# Side-chain swaps in a nanobody directed at an acyl carrier protein

The target, an acyl carrier protein from an unclassified Streptomyces: MDSMRIDTDRATRRALIRDVAVAIFSAEPAAVEAATDFEKDLDVDSLLAVEFVVELESVLGVPLHVDQIPALMAGLDGAYDTVAETAGW

The starting binder, a nanobody: QVQLVQSGGGLVQAGGSLRLSCAASVRIDDLINMGWYRQAPGKQRELVADIFKSGRTKYADSGKGRFTISRDNAKNTVYLQMNRLKPEDTAVYYCHARLLGEETGEAWGQGTQVTVSS

Predicted complex (target, then binder):
């Protein structure tokens, strides 16, 4: 189905997740891009992880749950895969 | 291009209060977060308070319990209420916003001086 080709693709949706991570974690965009474990690489604690989930849900409109935090913390690719599976992308 | 226009600020005695305002040229719904930073002479710019699209707020320890961030979505405006001001709060205060889905990502207000005298 042609949805104006504005349909969000992997790169665009991944960039939105990155922007939320940058804002919530107070991290540089390059550091967010490079991280493979947000908790370890960016010193994200459990409070920040919950805040990330809440804000990501608000920005993307995808219902997320705190049980998904470990997968959402596995870098941008892990976060994207988790959101995509939940959203049916 | 997002513009942030600040108002408020000025000179106040220790123990007094000030309210800062910041109006955005776009709807607040188009922002990830909006908030306030401050910079005292010879110091790095530091976060004071943020309010996020979800409505969640964050505060730096230095103003926690004394400062309150709030927003009025109808006016595209964010407020910082500063109570029980101390000389250490003297700084230039900058409004900041991070844009949702924009290429450049950030906007800053022009700055407003807050001076707290003993």
């Amino acid at each position: 189905m042609d949805s104006m080709r504005i349909d969000t693709d992997r790169a665009t949706r991944r960039a939105l997740i990155r922007d939320v991570a940058v804002a919530i974690f107070s991290a540089e965009p390059a550091a967010v891009e490079a991280a493979t474990d947000f908790e370890k690489d960016l010193d994200v604690d459990s409070l920040l992880a919950v805040e990330f989930v809440v804000e990501l849900e608000s920005v993307l409109g995808v219902p997320l749950h705190v049980d998904q935090i470990p997968a959402l913390m596995a870098g941008l690719d892990g976060a994207y895969d988790t959101v995509a599976e939940t959203a049916g992308w | 291009q997002v513009q942030l226009v600040q108002s408020g600020g000025g000179l106040v005695q220790a123990g007094g209060s000030l309210r800062l305002s910041c109006a955005a040229s776009v709807r607040i719904d188009d922002l990830i977060n909006m908030g306030w930073y401050r910079q005292a002479p010879g110091k790095q710019r530091e976060l004071v308070a943020d309010i996020f699209k979800s409505g969640r707020t964050k505060y730096a320890d230095s103003g926690k319990g004394r400062f309150t961030i709030s927003r009025d979505n109808a006016k595209n405006t964010v407020y910082l209420q500063m109570n029980r001001l101390k000389p250490e709060d003297t700084a230039v205060y900058y409004c900041h916003a991070r844009l949702l889905g924009e290429e450049t990502g950030e906007a800053w207000g022009q700055g407003t001086q807050v001076t707290v005298s003993s």

The site lay on a helical face of the target, where hydrophobic Ala23, Ile24, Val54 and Val59 sat alongside acidic Asp19 and Glu55. All three of the nanobody's binding loops, CDR1, CDR2 and CDR3, reached it. Residues are numbered sequentially along each chain, not by an antibody scheme.

Every swap was made in the binder, and each design was compared with its parent, the best design up to that point. All structures and effects on binding were computed, and none has been tested by experiment.

## Leucine in place of Phe52, threonine in place of Ser54 and isoleucine in place of Leu100

With these three swaps, the complex was predicted to be less stable. In the parent's CDR2, Phe52 lay against the target's Ala23, Ile24 and Glu55, and Ser54 hydrogen-bonded to that same glutamate. Leu100 in CDR3 touched the target's Val59. The new design had no reliable pose, so the loss could not be traced to any one swap. All three were dropped.

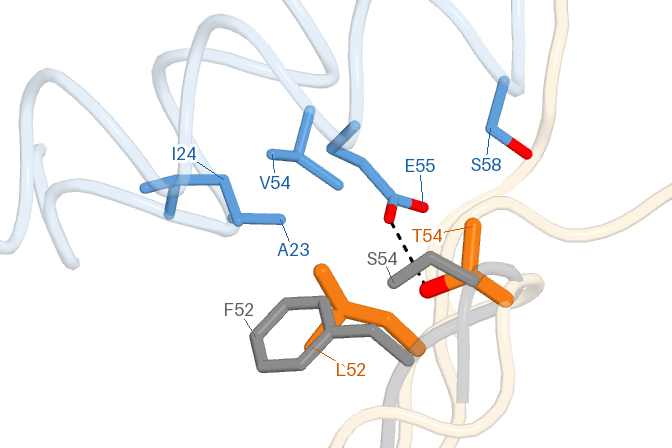
Leucine for Phe52 and threonine for Ser54 near the target's Ala23, Ile24 and Glu55, with old side chains gray, new ones orange and target residues blue. Here and below, any dashes link polar atoms that lie close in one sampled model; the text goes by what most predictions agree on, which may be fewer bonds.

## Arginine in place of both Lys53 and Lys58

The short version for these two arginines in CDR2: better predicted binding. Lys53 had made a backbone hydrogen bond to the target's Glu55 and rested on its Val59. Arg53 instead hydrogen-bonded to the target's Ser58, at both backbone and side chain. The binder's Arg58, like the lysine before it, only brushed the region around the target's Ile24 and Ser26. Arginine keeps the positive charge while offering more hydrogen-bond donors, which may have helped, although neither swap was tested alone. This design became the parent.

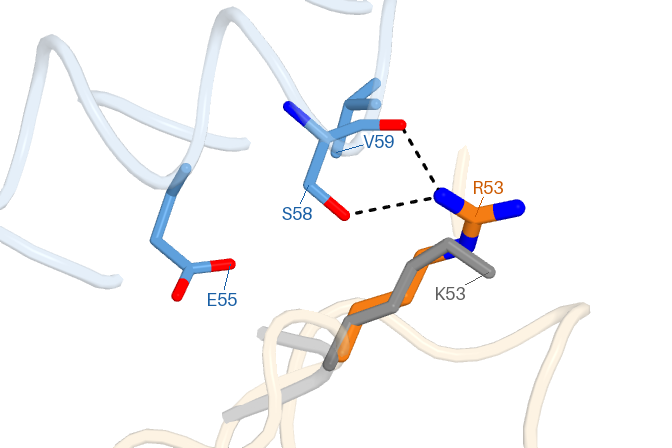
Arginine for Lys53 beside the target's Glu55, Ser58 and Val59.

## Isoleucine in place of Phe52

For the Ile52 variant, the computed verdict was a greatly impaired binder. The phenyl ring had spanned the target's Ala23, Ile24 and Glu55, and without it no dependable pose emerged. Isoleucine is also hydrophobic, but it is smaller and branches close to the backbone, so it probably could not cover the same surface. Phe52 stayed.

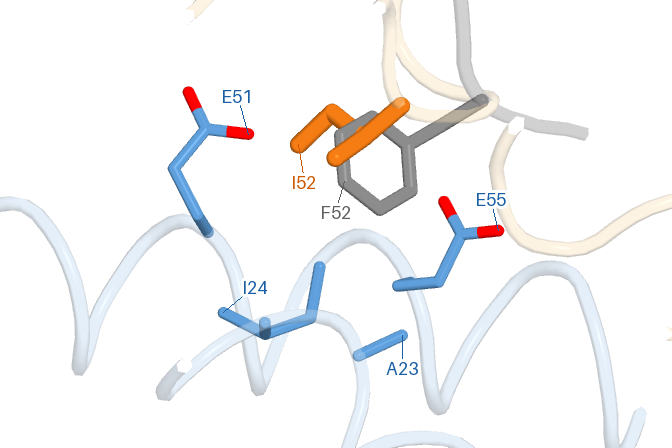
Isoleucine for Phe52 near the target's Ala23, Ile24, Glu51 and Glu55.

## Asparagine in place of Ser54

With asparagine at this CDR2 position, predicted binding went down sharply. Ser54 had engaged the target's Glu55 through both its backbone and its hydroxyl, whereas the variant could not be placed with confidence. An amide can donate hydrogen bonds too, but its greater length and bulk may not have fitted so close an approach. The serine was kept.

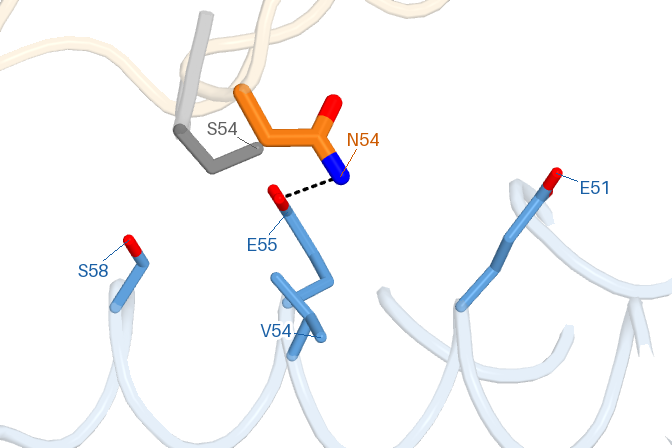
Asparagine for Ser54 near the target's Val54, Glu55 and Ser58.

## Methionine in place of Ile32

Changing this CDR1 residue to methionine left the modelled hold on the target about the same. Ile32 had leaned on the target's Asp19. The longer, flexible methionine reached its Val20, Ala23, Glu55 and Val59 instead, and the binder's Arg98 picked up the target's Val22. Touching more residues brought no evident benefit, and the parent was unchanged.

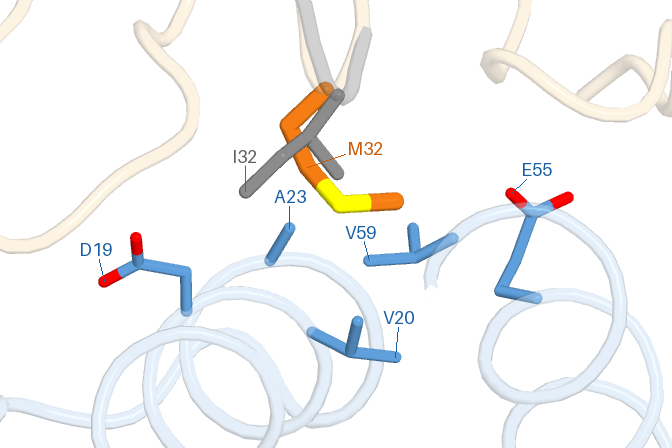
Methionine for Ile32 among the target's Asp19, Val20, Ala23, Glu55 and Val59.

## Phenylalanine in place of Arg98

Phenylalanine was evaluated at this CDR3 position, and the result was predicted to be a looser binder than the parent. Arg98 had contacted the target's Ala23, and the ring reached both Ala23 and Val22. Elsewhere, the binder's Arg58 gained a hydrogen bond to the target's Ser26, while its Arg56 lost touch with the target's Val54. These shifts did not clearly explain the decline, though giving up a positive charge near an acidic surface may have contributed. The swap was discarded.

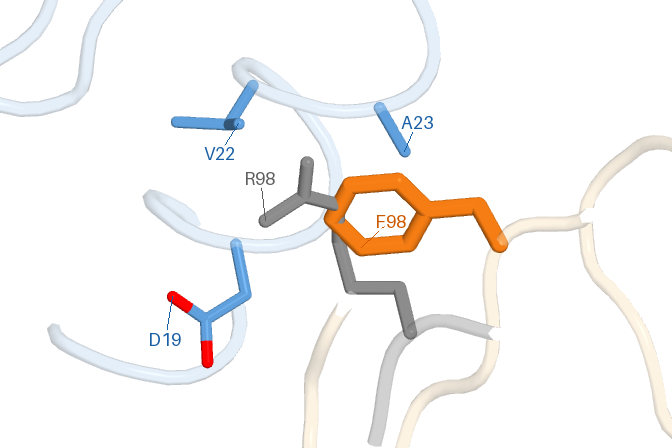
Phenylalanine for Arg98 near the target's Asp19, Val22 and Ala23.

## Leucine in place of Phe52

Once the binder acquired Leu52 alone, the complex was expected to be less stable. Leucine preserved the ring's contacts with the target's Ile24 and Glu55 but lost Ala23, which the binder's Ile32 now touched. It did less harm than isoleucine, perhaps because it branches farther from the backbone, yet neither seemed to match the broad aromatic face. The parent kept Phe52.

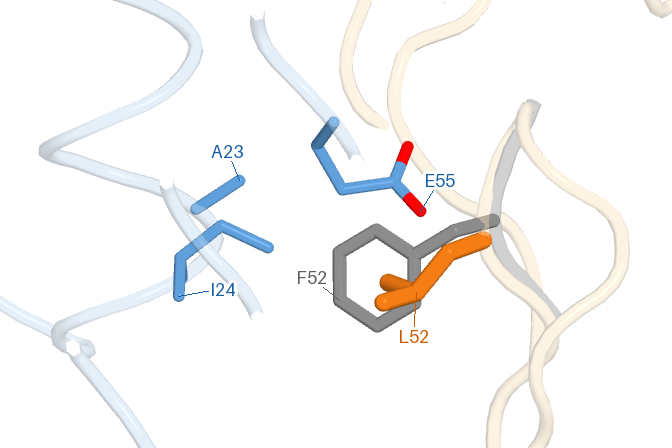
Leucine for Phe52 beside the target's Ala23, Ile24 and Glu55.

## Aspartate in place of Arg53

In short, aspartate here gave far worse predicted binding. Arg53 had hydrogen-bonded to the target's Ser58, and the variant yielded no trustworthy pose. The swap shortened the side chain and reversed its charge near the target's Glu55, so both lost reach and repulsion were plausible causes. It was not carried forward.

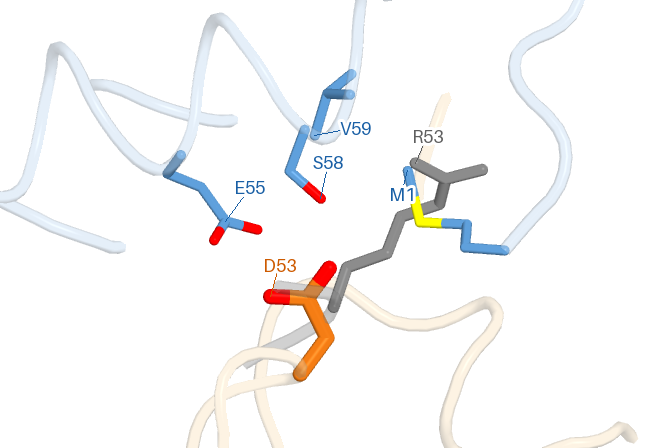
Aspartate for Arg53 near the target's Glu55, Ser58 and Val59.

## Threonine in place of Gly101, and glycine in place of both Glu102 and Thr104

The computed verdict on this CDR3 variant was an improved binder. In the parent, Gly101 had grazed the target's Leu16 and Asp19, Glu102 had grazed its Arg18 and Asp19, and Thr104 had made no lasting contact. Thr101 still only skimmed Leu16, but Gly102 and Gly104 formed backbone hydrogen bonds to the target's Arg18 and Asp19, respectively. The binder's Arg98 also gained contact with the target's Val22.

The glycines may have let the main chain approach the helix, and removing a carboxylate near Asp19 may have eased repulsion. The swaps were not tested separately, and all three passed into the new parent.

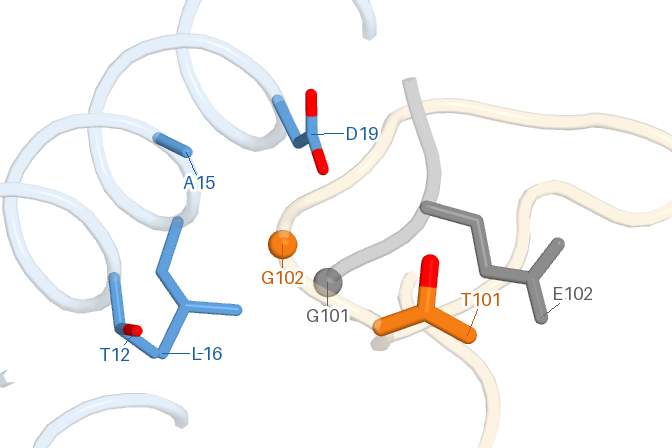
Glycine for Glu102 and threonine for Gly101 near the target's Ala15, Leu16 and Asp19, with the old binder laid onto the new pose.

## Phenylalanine in place of Ile32 and asparagine in place of Ser54

With this pair, predicted binding fell steeply. No convincing pose replaced that of the parent, in which Ile32 met the target's Asp19 and Ser54 bonded to its Glu55. Asn54 alone had been similarly damaging in an earlier parent and could have accounted for the result, which therefore said little about Phe32. Neither swap was retained.

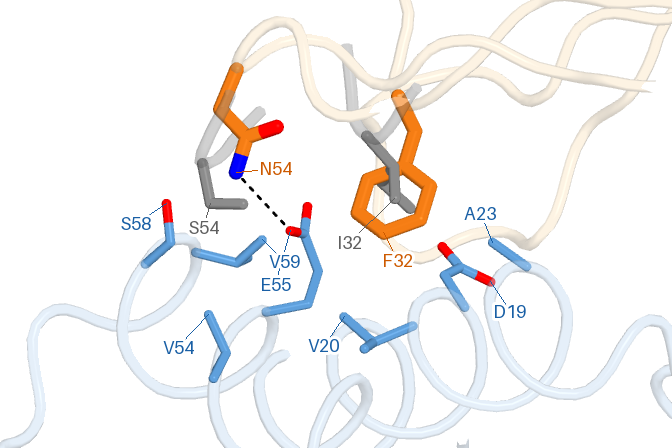
Phenylalanine for Ile32 and asparagine for Ser54, with the target's Asp19, Ala23, Glu55 and Val59 among the residues drawn.

## Isoleucine in place of Met34

This change in CDR1 made the modelled hold on the target tighter. Neither side chain made a persistent contact with the target, and the binder's Gly102 even lost its hydrogen bond to the target's Arg18, so the contacts did not explain the gain. Position 34 usually points into a nanobody's core, where the stiffer isoleucine might have steadied the loops. This design became the parent.

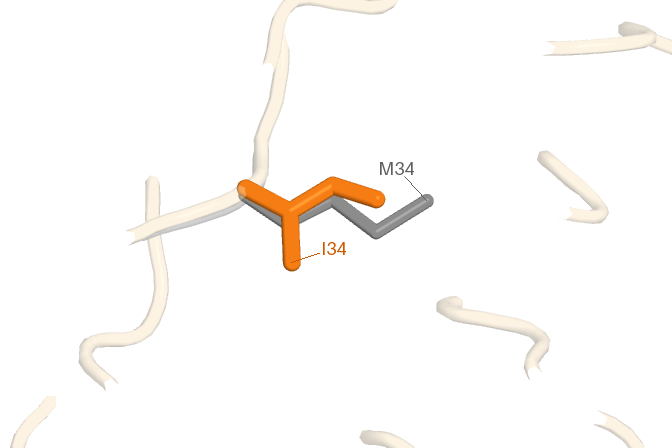
Isoleucine for Met34, with no target residue close enough to be drawn.

## Glutamate in place of Arg53

When glutamate was evaluated here, it was predicted to give a far looser binder than the parent. Arginine's hydrogen bonds to the target's Ser58 gave way to an unresolved pose. Glutamate reaches farther than aspartate yet fared badly too, suggesting that negative charge near the target's Glu55 was the shared problem. The swap was rejected.

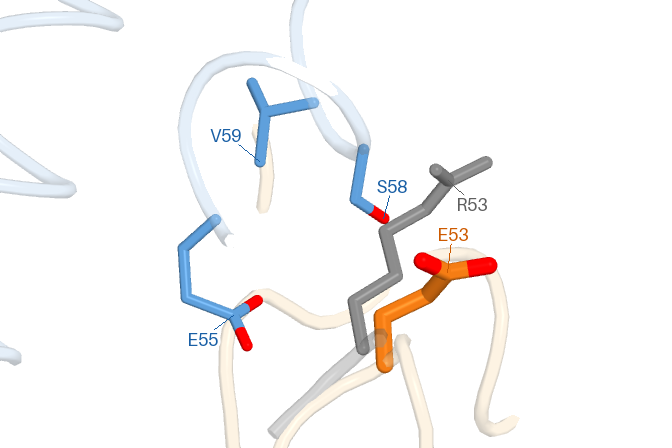
Glutamate for Arg53 near the target's Glu55, Ser58 and Val59, with the variant laid onto the parent's pose.

## Proline in place of Leu99

With proline at this CDR3 position, the complex was predicted to be more stable. Neither residue stayed in contact with the target, so the benefit was presumably indirect. Proline restricts backbone rotation and may have held the loop in a shape suited to the site. Pro99 was carried forward.

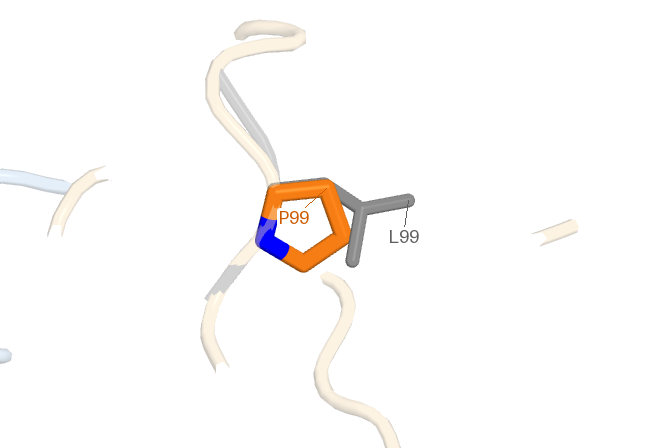
Proline for Leu99, with no target residue near enough to be shown.

## Histidine in place of Arg53

The short version for histidine: better expected binding. Arg53 had bonded to the backbone and side chain of the target's Ser58. His53 kept a hydrogen bond to that serine, nestled against it and the target's Val59, and made a backbone hydrogen bond to the target's Glu55. The compact polar ring seemed to combine the kinds of contact that lysine and arginine had each supplied. Because histidine is mostly neutral, a full positive charge appeared unnecessary. This design became the parent.

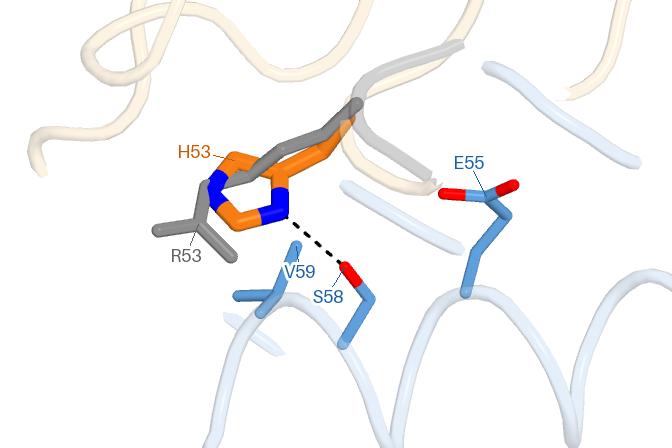
Histidine for Arg53 beside the target's Glu55, Ser58 and Val59.

## Aspartate in place of Arg56

For this CDR2 variant, the computed verdict was a severely impaired binder. In the parent, Arg56 formed a salt bridge with the target's Glu51 and lay along its Val54. The variant had no credible pose, probably because a short acid would repel the glutamate and fall short of the valine. Arg56 remained.

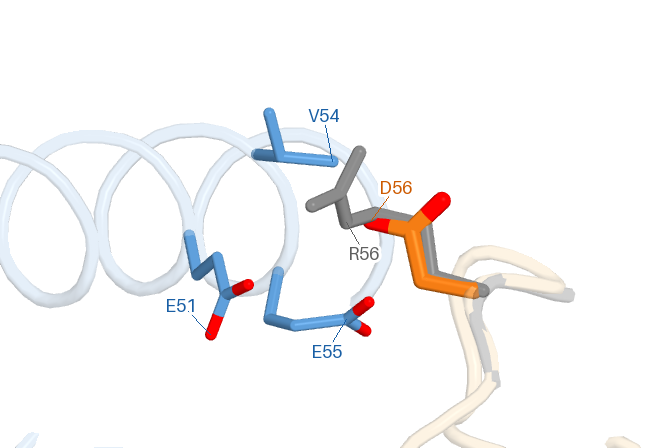
Aspartate for Arg56 near the target's Glu51, Val54 and Glu55, with the variant laid onto the parent's pose.

## Leucine in place of Arg58

With leucine at the binder's position 58, predicted binding went down markedly. In this parent, Arg58 hydrogen-bonded to the backbone of the target's Ala23. Leucine, with no side-chain donor, made no sustained contact, and His53 stopped packing against the target's Ser58. The backbone of the binder's Gly102 and Glu103 gained hydrogen bonds to the target around Arg18 and Asp19, but these apparently could not make up for the losses in CDR2. The arginine was kept.

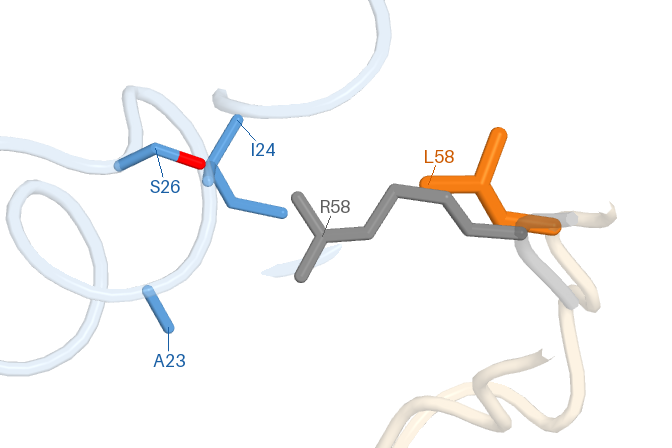
Leucine for the binder's Arg58 near the target's Ala23, Ile24 and Ser26.

## The resulting design

The best design overall was the one that introduced His53: QVQLVQSGGGLVQAGGSLRLSCAASVRIDDLINIGWYRQAPGKQRELVADIFHSGRTRYADSGKGRFTISRDNAKNTVYLQMNRLKPEDTAVYYCHARPLTGEGGEAWGQGTQVTVSS

It differed from the start by Ile34, His53, Arg58, Pro99, Thr101, Gly102 and Gly104. It was predicted to bind far better, with a confidently modelled interface.

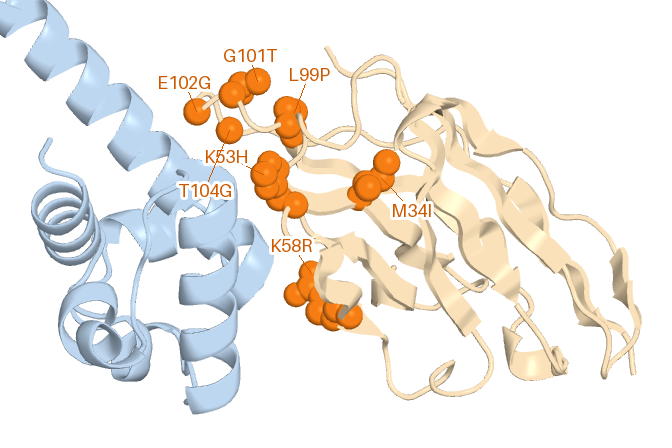
The whole final complex, with the target pale blue, the binder pale orange and side chains that differ from the start as orange spheres.

## What this target wants from a binder

The predictions favored an interface carried by CDR2. They preferred an aromatic Phe52 over the target's Ala23 and Ile24, and a small Ser54 bonding to the target's Glu55 and Ser58. At position 53, they favored histidine, which both bonded to the target's Ser58 and packed against its Val59. Long, basic donors suited positions 56 and 58, with arginines reaching the target's Glu51 and the backbone of its Ala23.

Around this core, the binder's Ile32 covered the target's Asp19 and Val20, Arg98 met its Ala23, and Leu100 lay against its Leu16 and Val59. The models also favored Thr101, Gly102 and Gly104 as a group, with the last bonding to the target's Asp19, and they favored Ile34 and Pro99 away from the contact surface.

The predictions argued against acids at binder positions 53 and 56, aliphatic replacements for Phe52, asparagine at 54, leucine at 58 and phenylalanine at 98. Added contacts alone were a poor guide to predicted binding.